Redesigning a nanobody against the molybdopterin synthase sulfur carrier subunit

The target is a bacterial molybdopterin synthase sulfur carrier subunit.

Target sequence: MKIKVKLYTTLEKYAKGKVLENNTIILHKDTTLQGLSHYLNIPNDNGIVFLVNDSLKDKEFGLHEGDEVKIFSFIAGG

Starting nanobody, numbered sequentially rather than by an antibody scheme: QVQLQESGGGLVQAGGSLRLSCAASGSISSSALMGWYRQAPGKQREFVAISIRRRVAYAGSVKGRFTISRDNAKNTVYLQMNSLEPEDTAVYYCNVNYDGLPYWGQGTQVTVSA

In silico complex, binder last:
């Protein structure tokens, strides 16, 4: 399953070594947003917001081929 | 159903300022996510700023120069753009996420001349 992922705020550092050219990630089918955040080693807490195809989704949302995911952290990074 | 009305775009010299407004009509919760994106000619639409539940986040390229604010009583989100650069030239779009659905404005042109 191929998706596009954009990381914002203090999360930008988590893309290194895991995101292909053009912001693409290859994941197992049936991966959720929680599964994606674990793959990227992003802390999963109340300060994280997910947009899938520009719609706000919770961590249980199941991803599909071609989805575009934007992830924001509202927890202050240093 | 949400309708969005953007205003405040225009032509400004580099170093100048503009304030964009986006009023949402219809029934939305004050906890809806509201934000701004932009699209320069020949480029993909990119994130600029968002506001949700009194929290804000910015793209790195605009942090420190742009300020998003929100008036929940008016269902309106603002983008104060200071220290504008020619690279900020784009159509700016308002976005609202409410009840699991995204809504988009038609865009307002911002042009920054050298």
């Amino acid at each position: 399953m191929k998706i596009k992922v954009k990381l914002y705020t203090t999360l930008e550092k988590y893309a290194k070594g895991k995101v292909l050219e053009n912001n693409t990630i290859i994941l197992h089918k049936d991966t959720t947003l929680q599964g994606l955040s674990h793959y990227l080693n992003i802390p999963n807490d109340n300060g994280i917001v997910f947009l899938v195809n520009d719609s706000l989704k919770d961590k249980e949302f199941g991803l599909h081929e071609g989805d575009e995911v934007k992830i924001f952290s509202f927890i202050a990074g240093g | 159903q949400v309708q969005l009305q953007e205003s405040g775009g225009g032509l400004v010299q580099a170093g100048g300022s503009l304030r964009l407004s986006c009023a949402a009509s219809g029934s939305i919760s004050s906890s809806a996510l509201m934000g701004w994106y932009r699209q320069a000619p020949g480029k993909q639409r990119e994130f600029v700023a968002i506001s949700i539940r009194r929290r804000v986040a910015y793209a790195g390229s605009v942090k420190g120069r742009f300020t998003i604010s929100r008036d929940n009583a008016k269902n309106t989100v603002y983008l104060q753009m200071n220290s504008l650069e020619p690279e900020d030239t784009a159509v700016y779009y308002c976005n609202v996420n409410y009840d699991g659905l995204p809504y988009w404005g038609q865009g307002t042109q911002v042009t920054v001349s050298a």

Every structure and binding effect here is a prediction from evaluating computer-modelled interfaces, not a measurement.

Round 1 makes the change D99Y in the nanobody's CDR3 loop, and the variant ties with the starting design in silico. Neither the aspartate nor the tyrosine keeps a consistent contact with the target, so trading a negative charge for an aromatic ring seems to offer the interface nothing here. The starting design remains the parent, the best design so far and the one on which the next change is made.

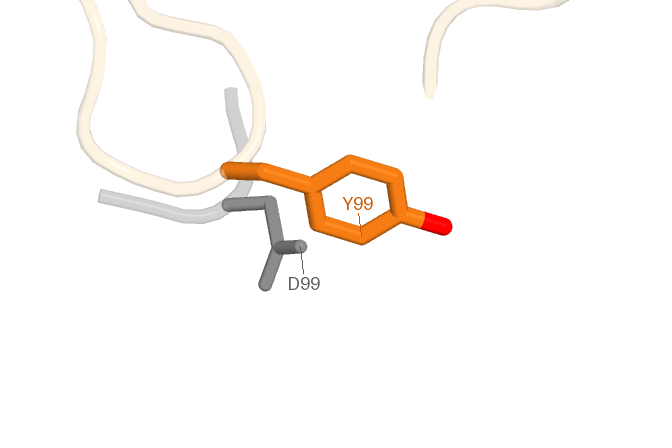
D99Y has no target residue near enough to draw; close-ups show the old side chain in gray, the new one in orange and any target residues in blue. Here and below, any dashes link polar atoms that lie close in one sampled model; the text goes by what most predictions agree on, which may be fewer bonds.

Round 2 tries Y98G next door, and this also performs about as well as the parent. Position 98 has no lasting hold on the target as either tyrosine or glycine, which may be why so large a side chain is dispensable. Elsewhere, the binder's Ile52 picks up a contact with the target's Leu56, without a clear benefit. The change is not kept.

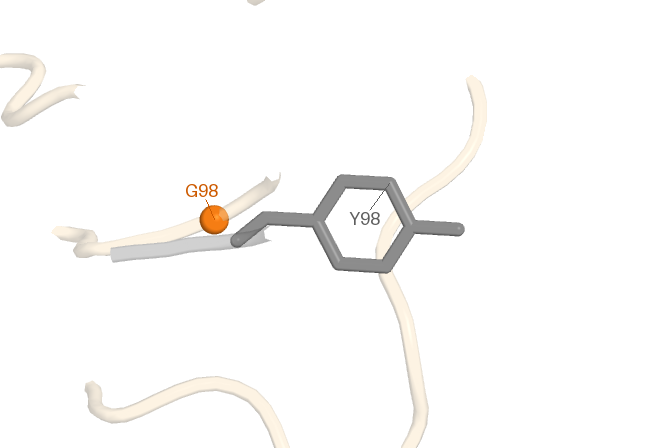
Y98G in close-up, with no target residue close enough to appear.

In round 3, P102N outperforms the parent in silico. The proline at this CDR3 position rests against the target's Asp54, whereas the asparagine forms a hydrogen bond to the target's Ser55. Proline has no hydrogen-bond donor, and an amide that can both donate and accept is plausibly a better partner for this polar stretch of loop. The variant becomes the parent.

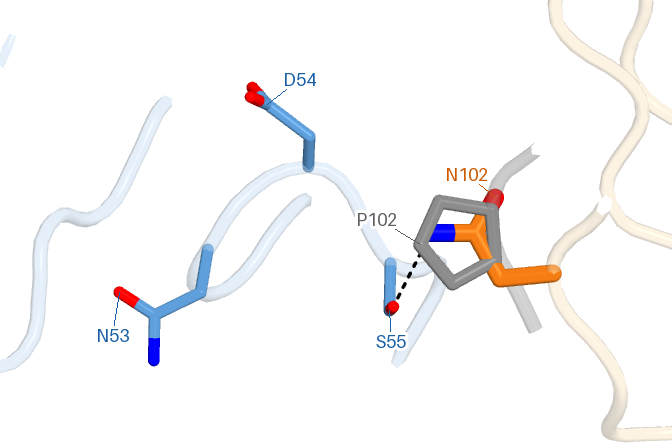
P102N beside the target's Asn53, Asp54 and Ser55.

Round 4 brings L33I to CDR1, and it underperforms the new parent. The binder's Leu33 only grazes the target's Val49, Leu51 and Leu56, and with isoleucine the complex can no longer be modelled with confidence. Isoleucine is similarly hydrophobic but branches closer to the backbone, so shape may matter, although such light contacts do not really explain the loss. Leu33 stays.

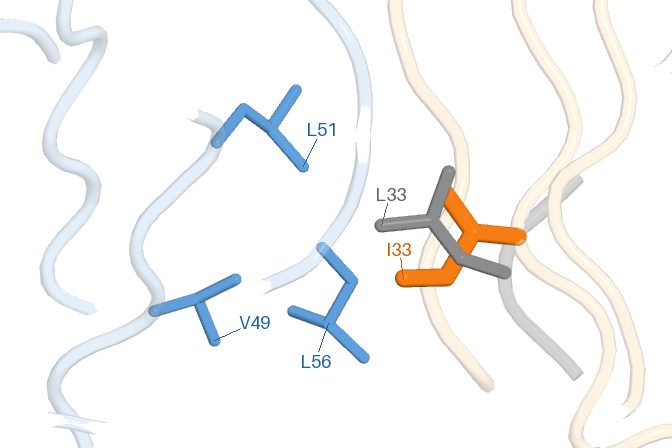
L33I with Val49, Leu51 and Leu56 of the target.

Round 5 repeats Y98G, now alongside Asn102, and the computed result is a draw. Once again, neither residue at position 98 engages the target steadily. A hydrogen bond from the binder's framework residue Tyr37 to the target's Asp54 disappears at no apparent cost, and the parent is unchanged.

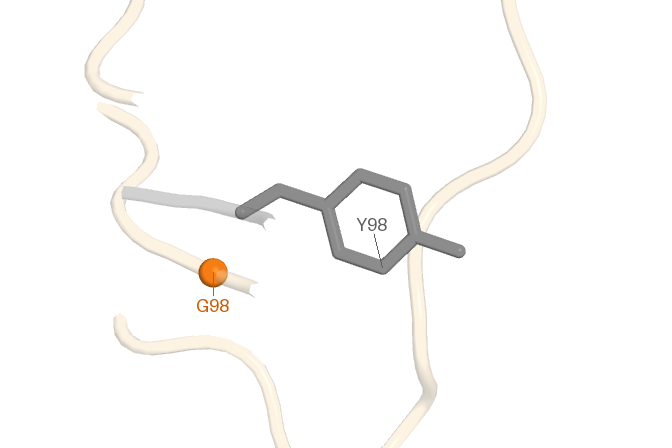
Y98G in round 5, with no target residue within drawing range.

With N102F, round 6 underperforms in silico. Phenylalanine's side chain cannot make the hydrogen bond that Asn102 offers to the target's Ser55, and no reliable binding arrangement emerges. Together with the proline comparison, this suggests that the site prefers a modest polar side chain to a nonpolar one. Asn102 is retained.

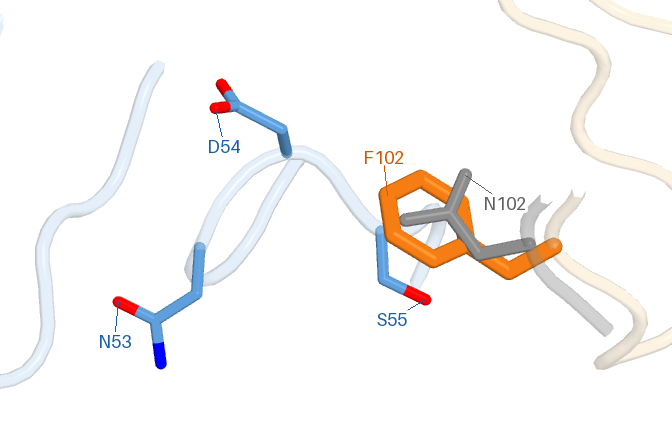
N102F near target residues Asn53, Asp54 and Ser55.

Round 7 moves to CDR2 with R55M, which comes out level with the parent. The binder's Arg55 lies against the target's Phe74 and hydrogen-bonds to its backbone. Methionine keeps the packing and gives up the bond, so the long, flexible stem of arginine may count for more here than its charged tip. The parent keeps its arginine.

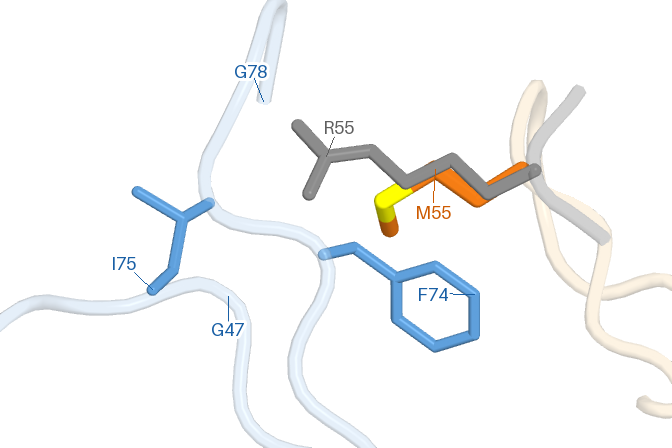
R55M with the target's Gly47, Phe74, Ile75 and Gly78.

Round 8 combines I52V/Y58A/N97D, and the trio underperforms. In the parent's CDR2, Ile52 sits against the target's Phe74 and Tyr58 brushes its Tyr8. In CDR3, Asn97 hydrogen-bonds to the backbone of the target's Asp54 and Leu56 while nestling against Ser55 and Leu56. The variant's placement is uncertain. A new negative charge near the target's Asp54 could be unfavorable, but the changes come together and none can be singled out. All are dropped.

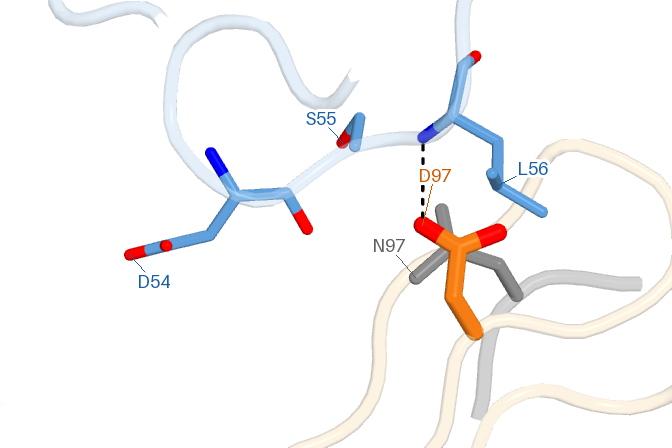
The N97D change with target residues Asp54, Ser55 and Leu56.

Round 9 introduces I50Y in CDR2 and outperforms the parent in silico. Isoleucine touches the target's Phe72 and Phe74; tyrosine keeps both and also reaches its Leu51. A broad aromatic ring probably covers this hydrophobic strand surface more fully.

The whole nanobody shifts as well. Its Leu33 now meets the target's Phe74, its Arg55 meets Ile75, and its Arg54 forms a main-chain hydrogen bond with the backbone of Gly77. In exchange, the binder's Tyr37 lets go of the target's Asp54, and its Phe47 leaves Lys70. The gain may therefore reflect the new seating as well as the ring itself. Tyr50 is carried forward.

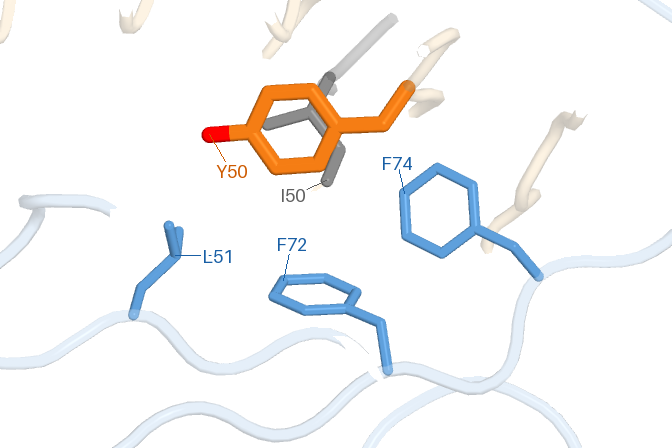
I50Y alongside Leu51, Phe72 and Phe74 of the target.

Round 10, L33Y/Y50K/S51D, underperforms by a wide margin. In the parent, Leu33 contacts the target's Leu51, Leu56 and Phe74, Tyr50 covers its Leu51, Phe72 and Phe74, and Ser51 just skims Phe74. The variant has no dependable docked structure. Placing charges and extra bulk against a hydrophobic patch is a likely cause, though each change's share is unknown. The parent stands.

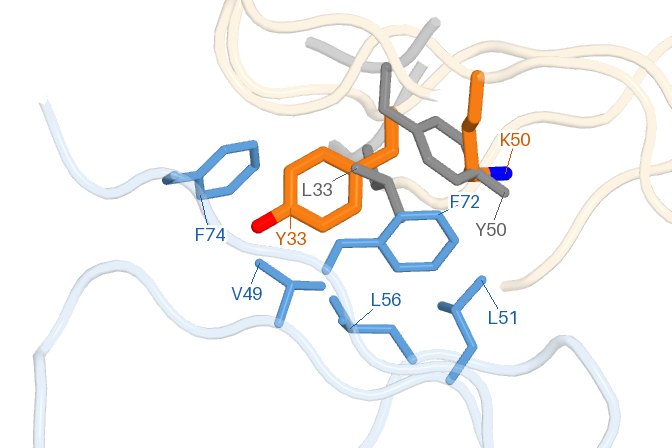
L33Y and Y50K with the target's Val49, Leu51, Leu56, Phe72 and Phe74.

In round 11, G100N makes no appreciable difference in silico. The CDR3 glycine lightly touches the target's Ser55, and asparagine extends that glancing contact to Leu56 and Lys57. There appears to be room for a side chain here, but this one finds no firm interaction, and it is not adopted.

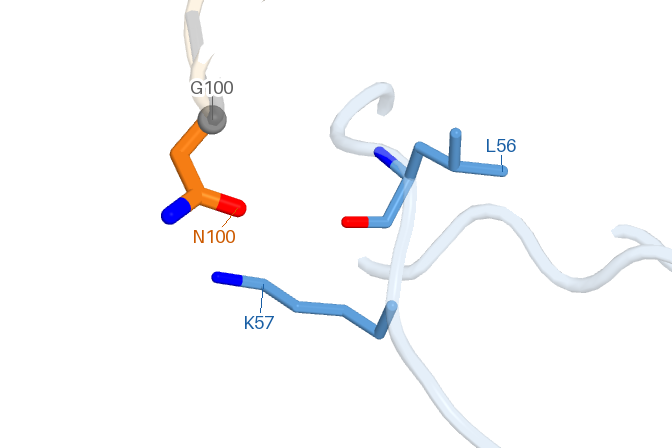
G100N near the target's Leu56 and Lys57.

Round 12 applies Y98G to the parent carrying Tyr50 and Asn102, and the two designs are evenly matched. Position 98 has no stable target partner before or after. The binder's Tyr50 loses touch with the target's Leu51, and its Asn102 with Asp54, yet the overall prediction holds. The change is set aside.

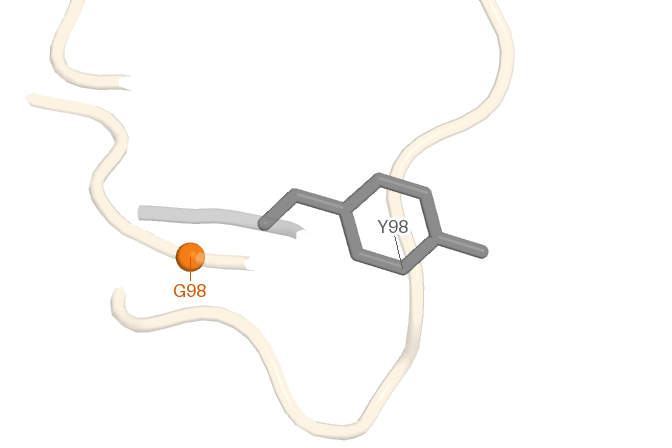
Y98G in round 12, where no target residue lies near enough to be shown.

R54G, the CDR2 change in round 13, underperforms the parent. The binder's Arg54 makes a backbone-to-backbone hydrogen bond with the target's Gly77, whereas glycine has only faint contact with Ala76 and Gly77. Glycine has the atoms for the same bond, so its greater flexibility may be what loosens the pairing. An added contact between the binder's Asn97 and the target's Ser55 does not compensate, and Arg54 stays.

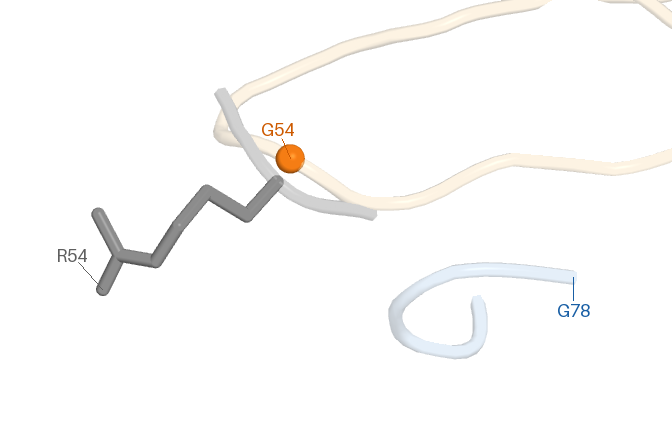
R54G with the target's Gly78.

Round 14 tests N97Q, which underperforms badly in silico. The parent's Asn97 hydrogen-bonds to the main chain of the target's Asp54 and Leu56 and leans on Leu56. Glutamine carries the same amide on a stem one carbon longer, yet it yields no convincing complex. That points to limited space between CDR3 and this target loop. The change is rejected.

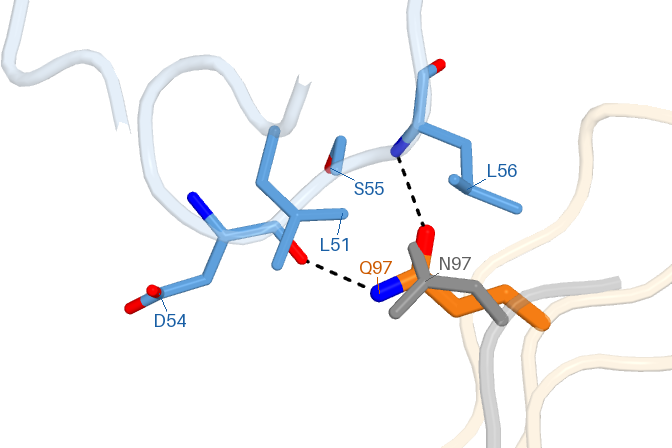
N97Q among target residues Leu51, Asp54, Ser55 and Leu56.

Round 15 substitutes Y50D and falls far below the parent. The ring that spans the target's Leu51, Phe72 and Phe74 gives way to a short carboxylate, and the nanobody cannot be placed with any certainty. Aspartate would cover less of this patch and would have to shed water with no polar partner in return, which probably explains the drop. Tyr50 is kept.

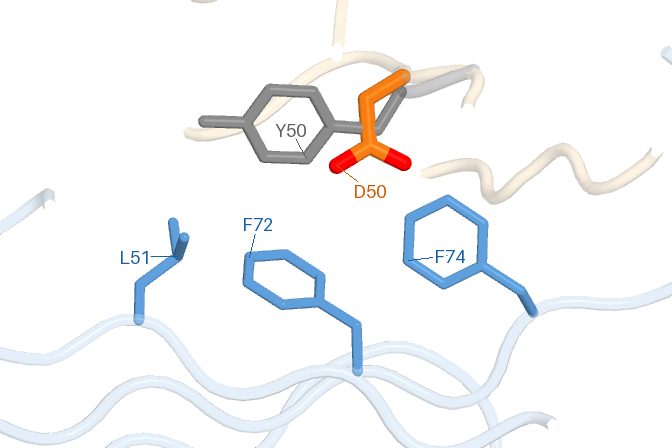
Y50D laid onto the parent's pose, with the target's Leu51, Phe72 and Phe74.

In round 16, A57N also underperforms heavily. The methyl group of this CDR2 alanine fits against the target's Phe74, while the asparagine variant has no well-defined binding mode. A larger, polar amide plausibly crowds the ring and suits its nonpolar surface poorly. Ala57 remains.

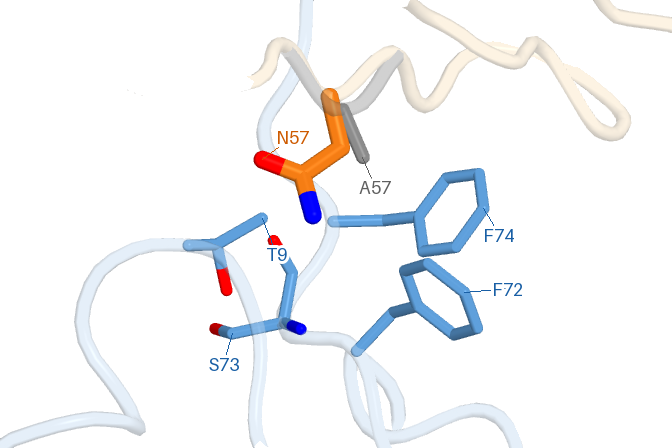
A57N overlaid on the parent's pose, with Thr9, Phe72, Ser73 and Phe74 of the target.

Round 17 tries N97Y, and the variant greatly underperforms in silico. Tyrosine replaces the amide that bonds to the backbone of the target's Asp54 and Leu56 with a bulky ring, and no trustworthy structure of the complex results. As with glutamine, the simplest reading is that the side chain is too large for the space. The parent is retained.

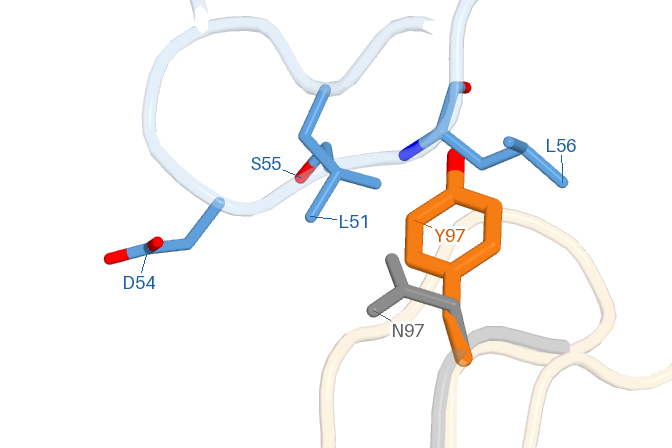
N97Y placed on the parent's pose, with the target's Leu51, Asp54, Ser55 and Leu56.

Round 18 combines I52R/Y98G/D99Y and outperforms the parent. In CDR2, Arg52 lies against the target's Phe74, as isoleucine does in the parent. In CDR3, where neither old residue has a steady partner, Gly98 now grazes the target's Leu56, and Tyr99 settles against its Leu56 and Lys57 and hydrogen-bonds to its Asp58. Tyrosine suits such a mixed surface, with a ring for packing and a hydroxyl for polar partners. Elsewhere, the binder's Leu33 gains the target's Val49, while Tyr50 loses its packing with the target's Leu51 and Asn102 with Asp54.

D99Y and Y98G are each neutral when tried alone. Glycine may let the loop bend so that its neighbor reaches the target, but Arg52 or the changes kept since round 1 could also contribute. All three changes go into the new parent.

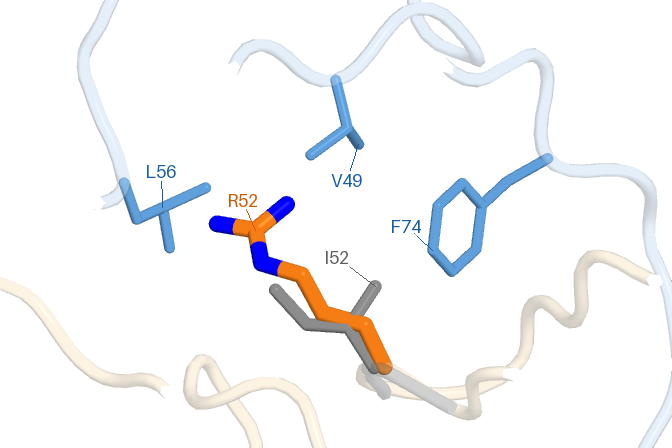
The I52R change with target residues Val49, Leu56 and Phe74.

In round 19, N97A outperforms that parent in silico. Asn97 by now hydrogen-bonds only to the backbone of the target's Asp54, and alanine trades this for nonpolar contact with its Leu51. The binder's Gly98 gains a backbone-to-backbone hydrogen bond with the target's Leu56, its Tyr50 regains Leu51, and its Arg55 bonds to the backbone of Phe74. A smaller residue may let the loop sit closer, which would agree with the poor showing of glutamine and tyrosine. The change is kept.

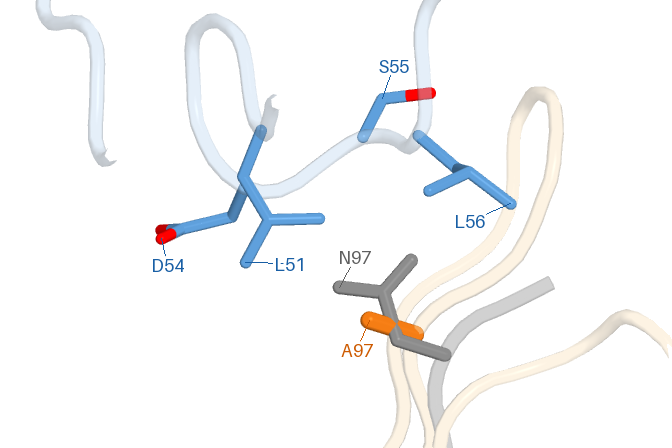
N97A beside Leu51, Asp54, Ser55 and Leu56 of the target.

The best design overall is the round 19 variant, which carries I50Y/I52R/N97A/Y98G/D99Y/P102N. It far outperforms the starting nanobody in silico, and its interface is predicted with confidence.

Final sequence: QVQLQESGGGLVQAGGSLRLSCAASGSISSSALMGWYRQAPGKQREFVAYSRRRRVAYAGSVKGRFTISRDNAKNTVYLQMNSLEPEDTAVYYCNVAGYGLNYWGQGTQVTVSA

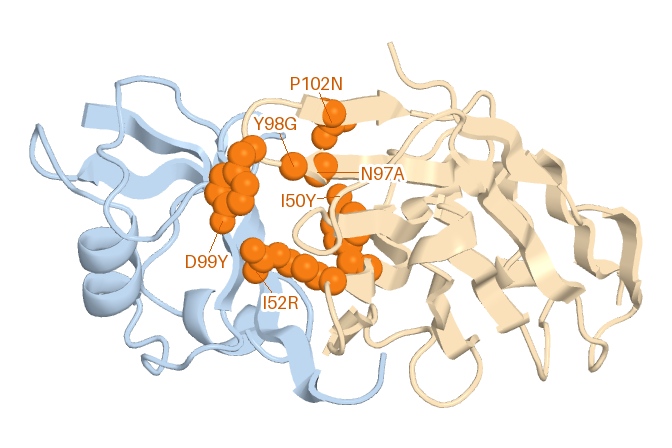
The final complex, with the target in pale blue, the binder in pale orange and the side chains that differ from the start as orange spheres.

The predictions favor a binder that covers the target's hydrophobic strands, above all around Phe74. On the nanobody, that means an aromatic Tyr50 across the target's Leu51, Phe72 and Phe74, a leucine at position 33 against its Val49, Leu51 and Phe74, and a small Ala57 beside Phe74. The binder's framework Phe47 extends the cover to the target's Tyr8 and Phe72. Binder positions 52 and 55 are more permissive, meeting Phe74 with either arginine or a hydrophobic side chain.

Around that patch, the models favor hydrogen bonds, many involving the main chain. The binder's Arg54 pairs with the backbone of the target's Gly77 and Gly78, and its Val56 with that of Ile75. Along the target loop from Asp54 to Asp58, the preferred CDR3 has a small Ala97, a Gly98 and Tyr99 pair that reaches Leu56, Lys57 and Asp58, and a polar Asn102 beside Asp54.

The predictions disfavor aspartate at binder position 50, asparagine at 57 and residues larger than asparagine at 97 most strongly, and also count against isoleucine at 33, glycine at 54 and phenylalanine at 102. Predicted binding is best when nonpolar side chains fit the target's central patch closely and the binder's loops have room to bond along its edges.